Side-chain changes in a minibinder against nucleoid protein Hbs

The target was nucleoid protein Hbs from Alphaproteobacteria, one of the small proteins that organize bacterial DNA. Its binding site took in the start of the chain, the helices that follow, several strands and loops, and a helix near the far end.

Target sequence: MNKDELIERVAVRSYLTRAEAFRAVEAVFATIGDAAIRGEAVSINRFGIFSVKSCSAREGRNPRTGERILICPTRKLVFRASRAMKDLLLGEERSDPIELDPR

The starting design, a helical minibinder of 92 residues: SLSPRDQRRLALLQEMAEILNGFIEALQEMLAAYEARAAAYEEKKRAGGGKLSPADQAEFDYTRNAVSITRGMIKGLREFLQWLQDLIAELQ

Co-folded model of the target and the binder:
Amino acid sequence: MNKDELIERVAVRSYLTRAEAFRAVEAVFATIGDAAIRGEAVSINRFGIFSVKSCSAREGRNPRTGERILICPTRKLVFRASRAMKDLLLGEERSDPIELDPR
Amino acid sequence: SLSPRDQRRLALLQEMAEILNGFIEALQEMLAAYEARAAAYEEKKRAGGGKLSPADQAEFDYTRNAVSITRGMIKGLREFLQWLQDLIAELQ
């Protein structure tokens, strides 16, 4: 599934045009980004967590001159899939407990 | 050939991988827009002798953070996608 197919499925499910669905998907990620800029984590239940990691300024070197420089921090976003999502994708080996399945 | 259970698991893994690809593509478009804005501020700063107005500097700082954060989203989702692709390969 590519972006266009994703947008089409969102549009159908939500009774939106493709343009409206595209803007809604972008708004979700922009909202996560705005929260991250404020240092706030965004948890999407049963999917994953977008969290913020700030880096302290640290020393580096100019590779041409060898001169010490300070590398200024920016905020970094980290994503982790939730345990529930990973368990769903890994742990569905025996989902039919009442069926006797000849092997 | 795959058991019916493994066929169902493969289908679920492939569907999630498709969804993640769609998210990554949307984020790549957002990233391109932020990178273009950051590049415009870099040029404005260079043309202005290495300085921006206080308002422009604040907007540039925001945009640089937006670039970094959007790159982090793409990286995180790509790592999850790689994990899914490795699982898919194990079933095939």
């Amino acid at each position: 599934m590519n972006k266009d197919e994703l947008i089409e499925r969102v549009a159908v499910r939500s009774y939106l045009t493709r343009a409206e669905a595209f803007r809604a998907v972008e708004a979700v990620f922009a909202t996560i980004g705005d929260a991250a800029i404020r240092g706030e984590a965004v948890s999407i239940n049963r999917f994953g967590i977008f969290s913020v990691k700030s880096c302290s300024a640290r020393e580096g070197r100019n590779p041409r001159t060898g001169e010490r420089i300070l590398i200024c921090p920016t905020r970094k976003l980290v994503f982790r899939a939730s345990r529930a999502m990973k368990d769903l994708l890994l742990g569905e080996e025996r989902s039919d407990p009442i069926e006797l399945d000849p092997r | 050939s795959l058991s019916p259970r493994d066929q169902r698991r493969l289908a679920l893994l492939q569907e999630m991988a498709e969804i993640l690809n769609g998210f990554i593509e949307a984020l790549q478009e957002m990233l391109a827009a932020y990178e273009a804005r950051a590049a415009a501020y870099e040029e404005k700063k260079r043309a202005g002798g290495g300085k921006l107005s206080p308002a422009d500097q604040a907007e540039f700082d925001y945009t640089r953070n937006a670039v970094s954060i959007t790159r982090g989203m793409i990286k995180g989702l790509r790592e999850f996608l790689q994990w899914l692709q490795d699982l898919i390969a194990e079933l095939q």

Every structure and outcome described here was computed from modelled complexes, and none was measured. Each mutant carried one change and was compared with the incumbent, the best design up to that point.

The first mutant changed alanine 26 to phenylalanine in the binder's first helix. The starting design had no reliable placement on the target, so the contacts of Ala26 were unknown. Tighter binding was computed for the mutant, which became the incumbent. Phe26 lay against target Lys3, Ile7, Phe22, Val25, Glu26 and Phe29. Its ring probably anchored the helix by covering a largely nonpolar patch far too broad for alanine's methyl group.

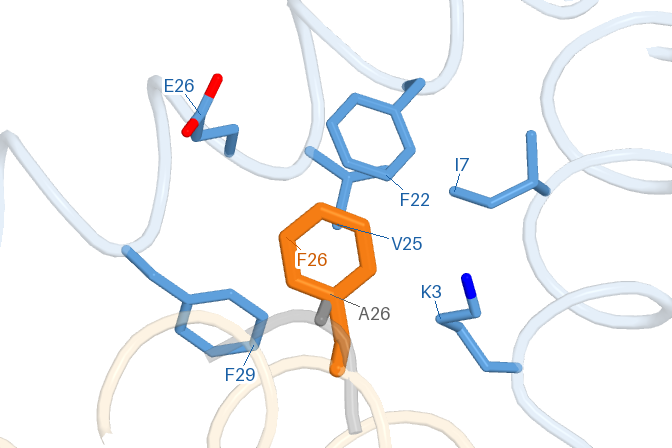
Binder alanine 26 to phenylalanine, with the old side chain in gray, the new one in orange, and target Lys3, Ile7, Phe22, Val25, Glu26 and Phe29 in blue. Only one of the repeated predictions is pictured each time, with dashes for its possible hydrogen bonds; the discussion ignores those that don't recur across predictions.

One turn earlier, binder phenylalanine 23, which touched target Leu6, Phe29 and Phe47, was changed to asparagine. Once this change was made, the predicted interaction was severely undermined, and Phe23 stayed. The mutant could not be placed on the target with confidence. A small polar amide was presumably a poor substitute for a ring among three hydrophobic side chains.

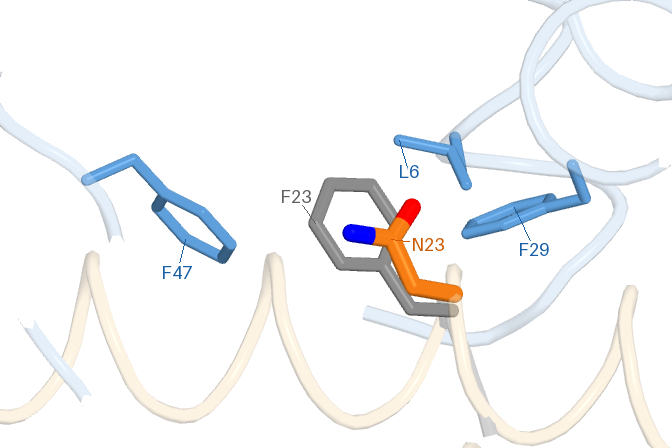
Binder phenylalanine 23 to asparagine, overlaid on the earlier design's pose, with target Leu6, Phe29 and Phe47.

Next came methionine 16 to arginine, at a first-helix position that rested on target Met85 and Leu89. Predicted binding remained comparable, and the incumbent was kept. Arg16 still touched Leu89 but no longer Met85. The hydrocarbon stem of arginine may have supplied enough of methionine's packing to make up the difference.

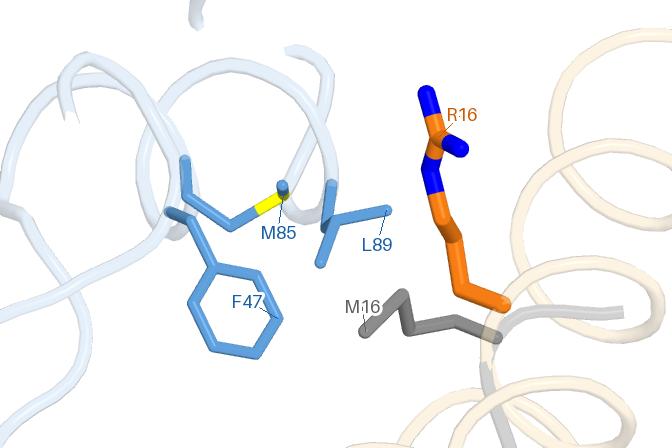
Binder methionine 16 to arginine, with target Phe47, Met85 and Leu89.

In the binder's second helix, alanine 66, which only grazed target Ile37, was changed to methionine. The predicted effect was a large increase in binding, and this mutant became the incumbent. Met66 packed against both Gly33 and Ile37 of the target. A glycine leaves a shallow hollow on a helix surface, and the long, flexible methionine probably reached into space that alanine had left empty.

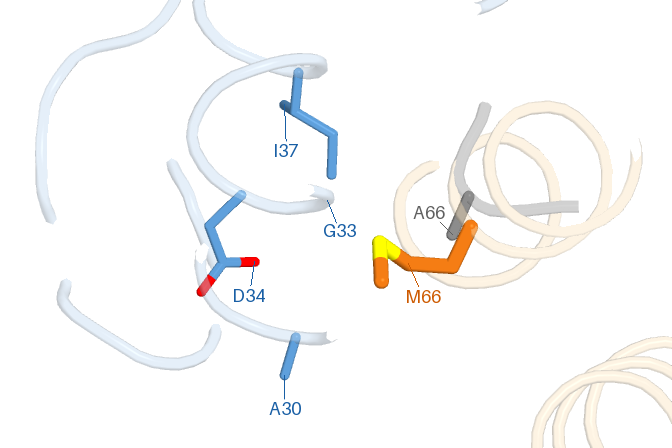
Binder alanine 66 to methionine, with target Ala30, Gly33, Asp34 and Ile37.

Binder phenylalanine 26, seated among target Lys3, Ile7, Phe22, Val25, Glu26 and Phe29, was then changed to tyrosine. A binder carrying this change was expected to lose affinity, so Phe26 was retained. Tyr26 kept the other neighbours but lost Ile7, and binder Met30 parted from target Glu26. Tyrosine adds only a hydroxyl, but that group is costly to bury without a partner and may have shifted the ring.

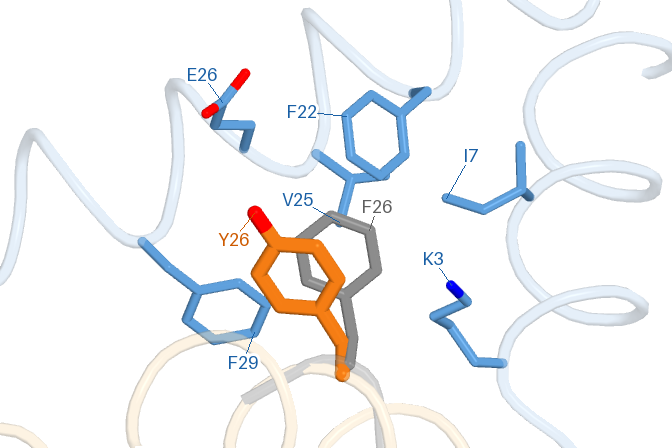
Binder phenylalanine 26 to tyrosine, with target Lys3, Ile7, Phe22, Val25, Glu26 and Phe29.

Farther along the first helix, arginine 37 to glutamate reversed the charge of a binder residue that had no lasting contact with the target. Computed binding was essentially unaltered, and the change was set aside. Glu37 found no consistent partner either, which suggested that charge mattered little at this position.

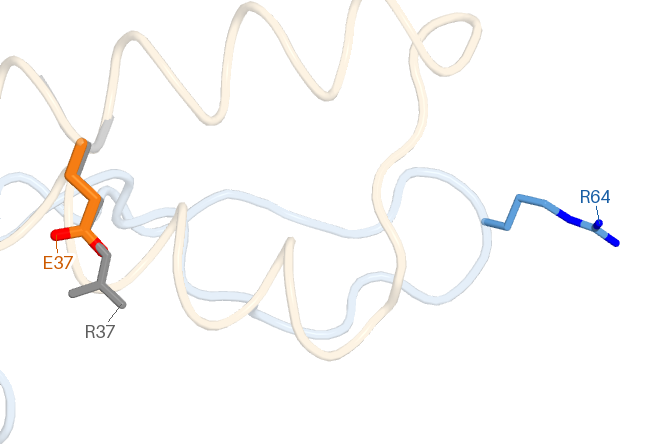
Binder arginine 37 to glutamate, with target Arg64.

Another mutant changed binder glycine 22 to tyrosine. The backbone of this first-helix glycine formed a hydrogen bond with the backbone of target Met1. With the change in place, the modelled interaction was greatly weakened, and Gly22 stayed. Tyr22 touched target Lys3 and Leu6, and binder Glu18 gained a hydrogen bond to the Met1 backbone. However, the original backbone bond disappeared, binder Glu25 lost its packing on target Asn2 and its bond to the Lys3 backbone, and binder Arg5 lost its bond to the backbone of target Gly91. Glycine probably allowed a close approach that a bulky ring prevented.

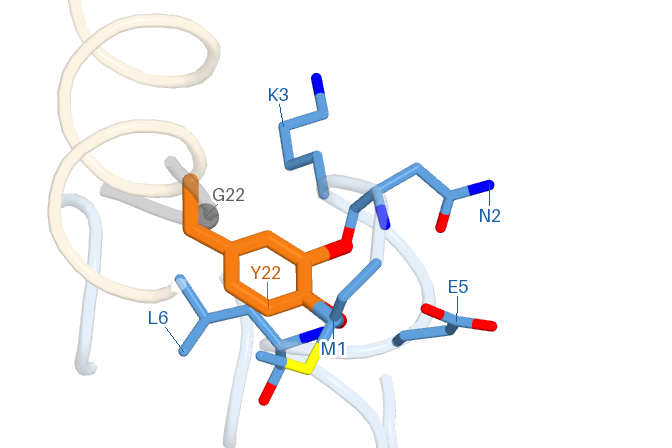
Binder glycine 22 to tyrosine, with target Met1, Asn2, Lys3, Glu5 and Leu6.

Nearby, binder isoleucine 19, which lightly brushed target Met1, was changed to leucine. Binding after this change was predicted to be much the same, and the incumbent stood. Leu19 made only glancing contact with target Met1 and Leu6. The two side chains differ just in their branching, and neither seemed to engage the target firmly.

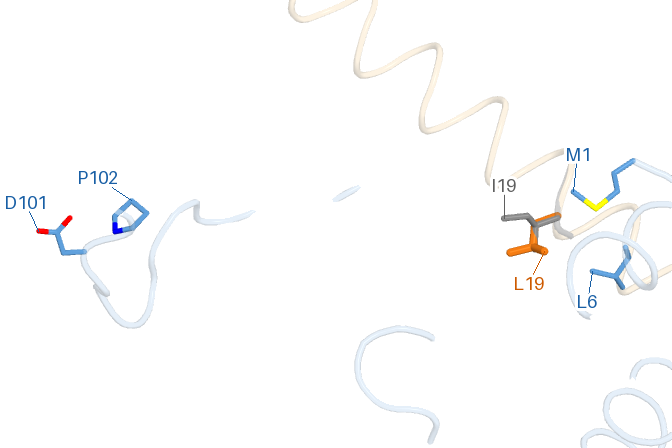
Binder isoleucine 19 to leucine, with target Met1, Leu6, Asp101 and Pro102.

Glutamate 59 to tyrosine altered a residue of the binder's second helix that had no regular partner on the target. No appreciable change in binding was predicted, and Glu59 was kept. Tyr59 also lacked a persistent contact, so its ring apparently had nothing to cover. Binder Arg5 lost its hydrogen bond to the backbone of target Gly91, at no evident cost.

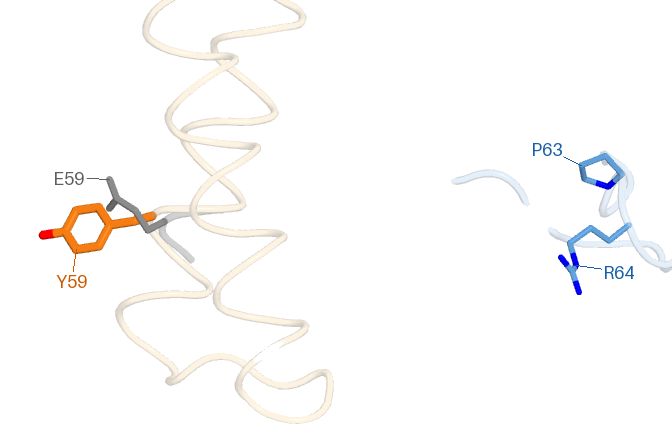
Binder glutamate 59 to tyrosine, with target Pro63 and Arg64.

Binder methionine 66, lying on target Gly33 and Ile37, was next changed to leucine. Affinity was expected to hold steady, and Met66 remained in the incumbent. Leu66 covered the same target residues, while binder Met30 picked up a contact with target Ala30. Taken with the alanine comparison, this suggested that the position needed nonpolar bulk more than one exact shape.

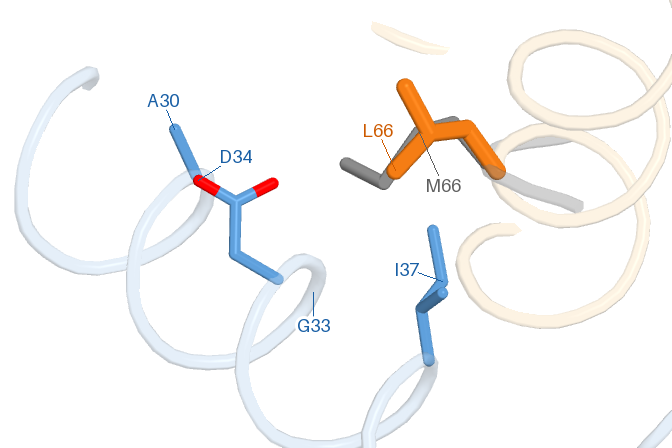
Binder methionine 66 to leucine, with target Ala30, Gly33, Asp34 and Ile37.

In the first helix, binder glutamate 25 was changed to arginine. Glu25 touched target Asn2 and Lys3 and hydrogen-bonded to the Lys3 backbone. The computation gave about the same binding, and the change was not adopted. Arg25 kept only the Asn2 contact, and the bond from binder Arg5 to target Gly91 was again absent. These polar links probably contributed little, perhaps because water could replace them.

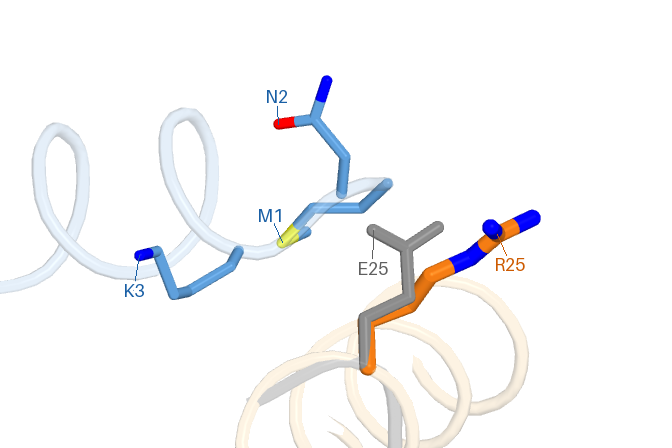
Binder glutamate 25 to arginine, with target Met1, Asn2 and Lys3.

Binder leucine 27, which leaned on target Phe29 from the same helix, was changed to phenylalanine. Once the ring was introduced, the predicted interaction was badly undermined, and Leu27 was retained. No trustworthy arrangement of the complex emerged, so there were no new contacts to explain the result. One possibility was that the space beside Phe29 could hold leucine but not a larger, rigid ring.

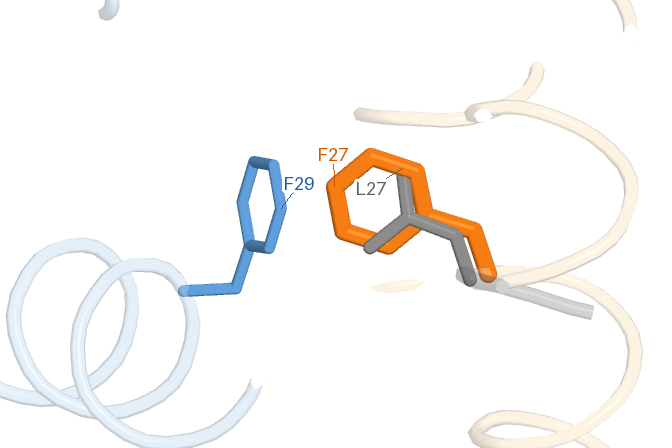
Binder leucine 27 to phenylalanine, with target Phe29.

In the second helix, binder leucine 77 was likewise changed to phenylalanine. This leucine touched target Phe79. Predicted binding improved, and the mutant became the incumbent. Phe77 kept that contact and also reached target Phe29, Phe47 and Phe50, although binder Phe80 no longer touched Phe79. The ring probably filled out a cluster of aromatic side chains that leucine had met only at its edge. The same substitution thus had opposite predicted effects at binder positions 27 and 77.

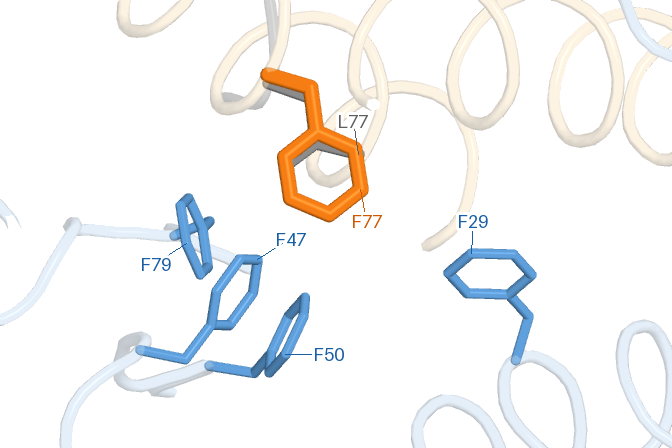
Binder leucine 77 to phenylalanine, with target Phe29, Phe47, Phe50 and Phe79.

One turn back, binder methionine 73 was changed to tyrosine. Met73 nestled among target Phe29, Ile32, Phe50 and Leu77. The predicted result was a decrease in binding, so Met73 stayed. Tyr73 kept those neighbours and added hydrogen bonds to the backbone of target Phe29 and Gly33. Elsewhere, binder Glu18, Met30 and Ile69 lost their respective contacts with target Met1, Glu26 and Arg75. The stiffer, larger side chain may have nudged the binder out of position, costing more than the new bonds repaid.

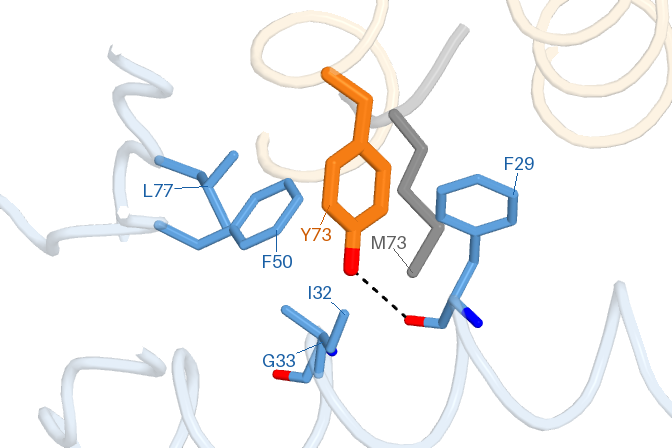
Binder methionine 73 to tyrosine, with target Phe29, Ile32, Gly33, Phe50 and Leu77.

Phenylalanine 26 to aspartate replaced the binder ring that spanned target Lys3, Ile7, Phe22, Val25, Glu26 and Phe29. With this change, affinity was expected to fall steeply, and the incumbent was kept. The mutant had no dependable placement on the target. Aspartate probably both uncovered the nonpolar patch and brought a negative charge near target Glu26. Of the four residues seen at this position, only phenylalanine was both large and wholly nonpolar.

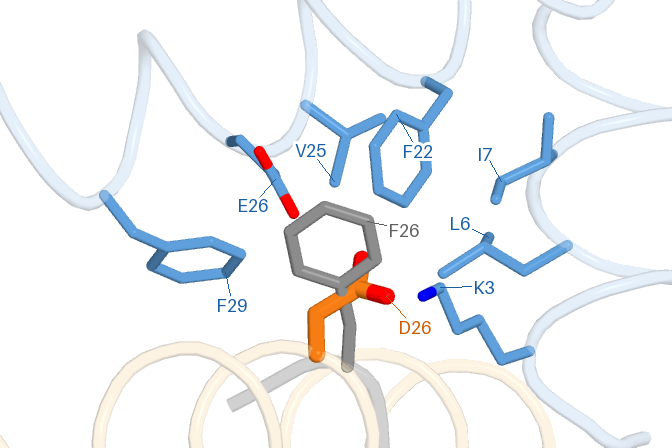
Binder phenylalanine 26 to aspartate, with target Lys3, Leu6, Ile7, Phe22, Val25, Glu26 and Phe29.

Early in the first helix, binder arginine 9 was changed to serine. Arg9 hydrogen-bonded to the backbone of target Leu89 and lay against Leu90. Binding was computed to be nearly unchanged, and Arg9 remained. The short Ser9 maintained no contact with the target, which implied that arginine's interactions at this end of the interface were dispensable.

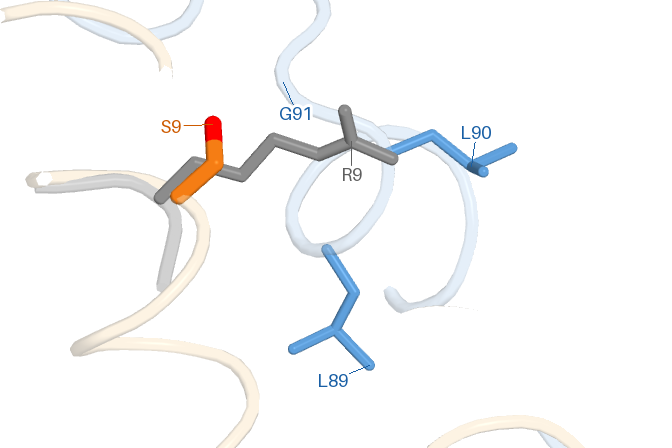
Binder arginine 9 to serine, with target Leu89, Leu90 and Gly91.

Binder phenylalanine 80, a second-helix residue touching target Ala81, Met85 and Leu89, was changed to isoleucine. Modelled binding deteriorated sharply, and Phe80 was retained. Ile80 touched target Phe79 and Met85 but missed Ala81 and Leu89. Binder Leu12, Met30 and Ile69 also lost their respective contacts with target Leu89, Glu26 and Gly33. The shorter, branched side chain probably loosened packing across the interface, and a new salt bridge from binder Glu18 to target Arg9 did not compensate.

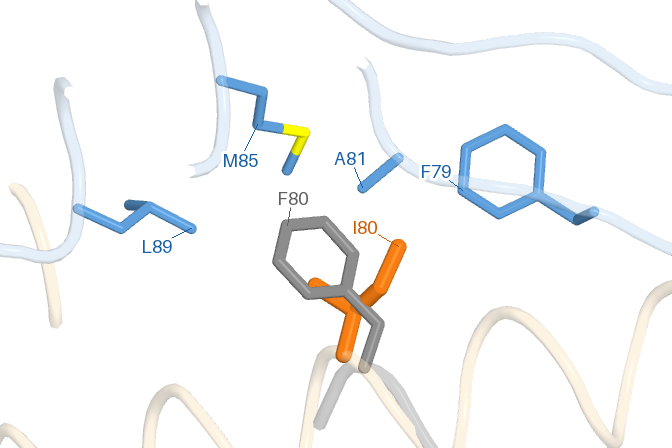
Binder phenylalanine 80 to isoleucine, with target Phe79, Ala81, Met85 and Leu89.

Binder glutamate 18, which rested on target Met1 from the first helix, was changed to aspartate. The prediction showed no real change in binding, and the incumbent stood. Asp18 still touched Met1 and carried the same charge, so losing one methylene group apparently mattered little.

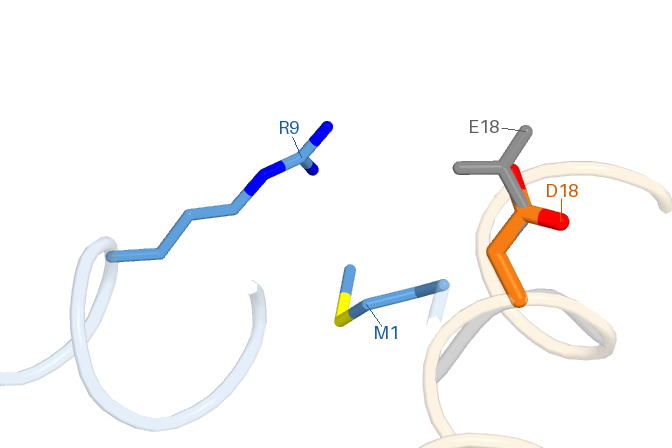
Binder glutamate 18 to aspartate, with target Met1 and Arg9.

The best design overall combined alanine 26 to phenylalanine, alanine 66 to methionine and leucine 77 to phenylalanine. It was predicted to bind far better than the starting design, with a confidently modelled interface.

Final sequence: SLSPRDQRRLALLQEMAEILNGFIEFLQEMLAAYEARAAAYEEKKRAGGGKLSPADQAEFDYTRNMVSITRGMIKGFREFLQWLQDLIAELQ

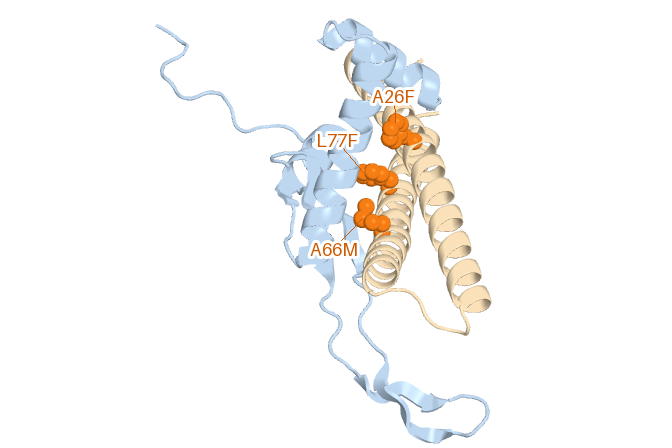
The whole final complex, with the target in pale blue, the binder in pale orange, and the side chains that differ from the start as orange spheres.

For this target, the predictions favored a closely fitted hydrophobic face spread over two helices. On the binder's first helix, that meant phenylalanine at 23 and 26 and leucine at 27, all gathered around target Phe29, with glycine at 22 where the target's first residue came close. On the second, it meant methionine or leucine at 66 over target Gly33 and Ile37, flexible methionine at 73, phenylalanine at 77 within the target's aromatic cluster, and phenylalanine at 80 against target Ala81, Met85 and Leu89.

Binder positions 9, 16, 18, 19, 25, 37 and 59 each tolerated the one change tried, without predicted gain. The predictions disfavored polar groups at 23 and 26, even a tyrosine hydroxyl at the latter, as well as rings at 22, 27 and 73 and the smaller isoleucine at 80. Overall, they favored nonpolar side chains matched to the available space over extra hydrogen bonds or salt bridges gained at the expense of packing.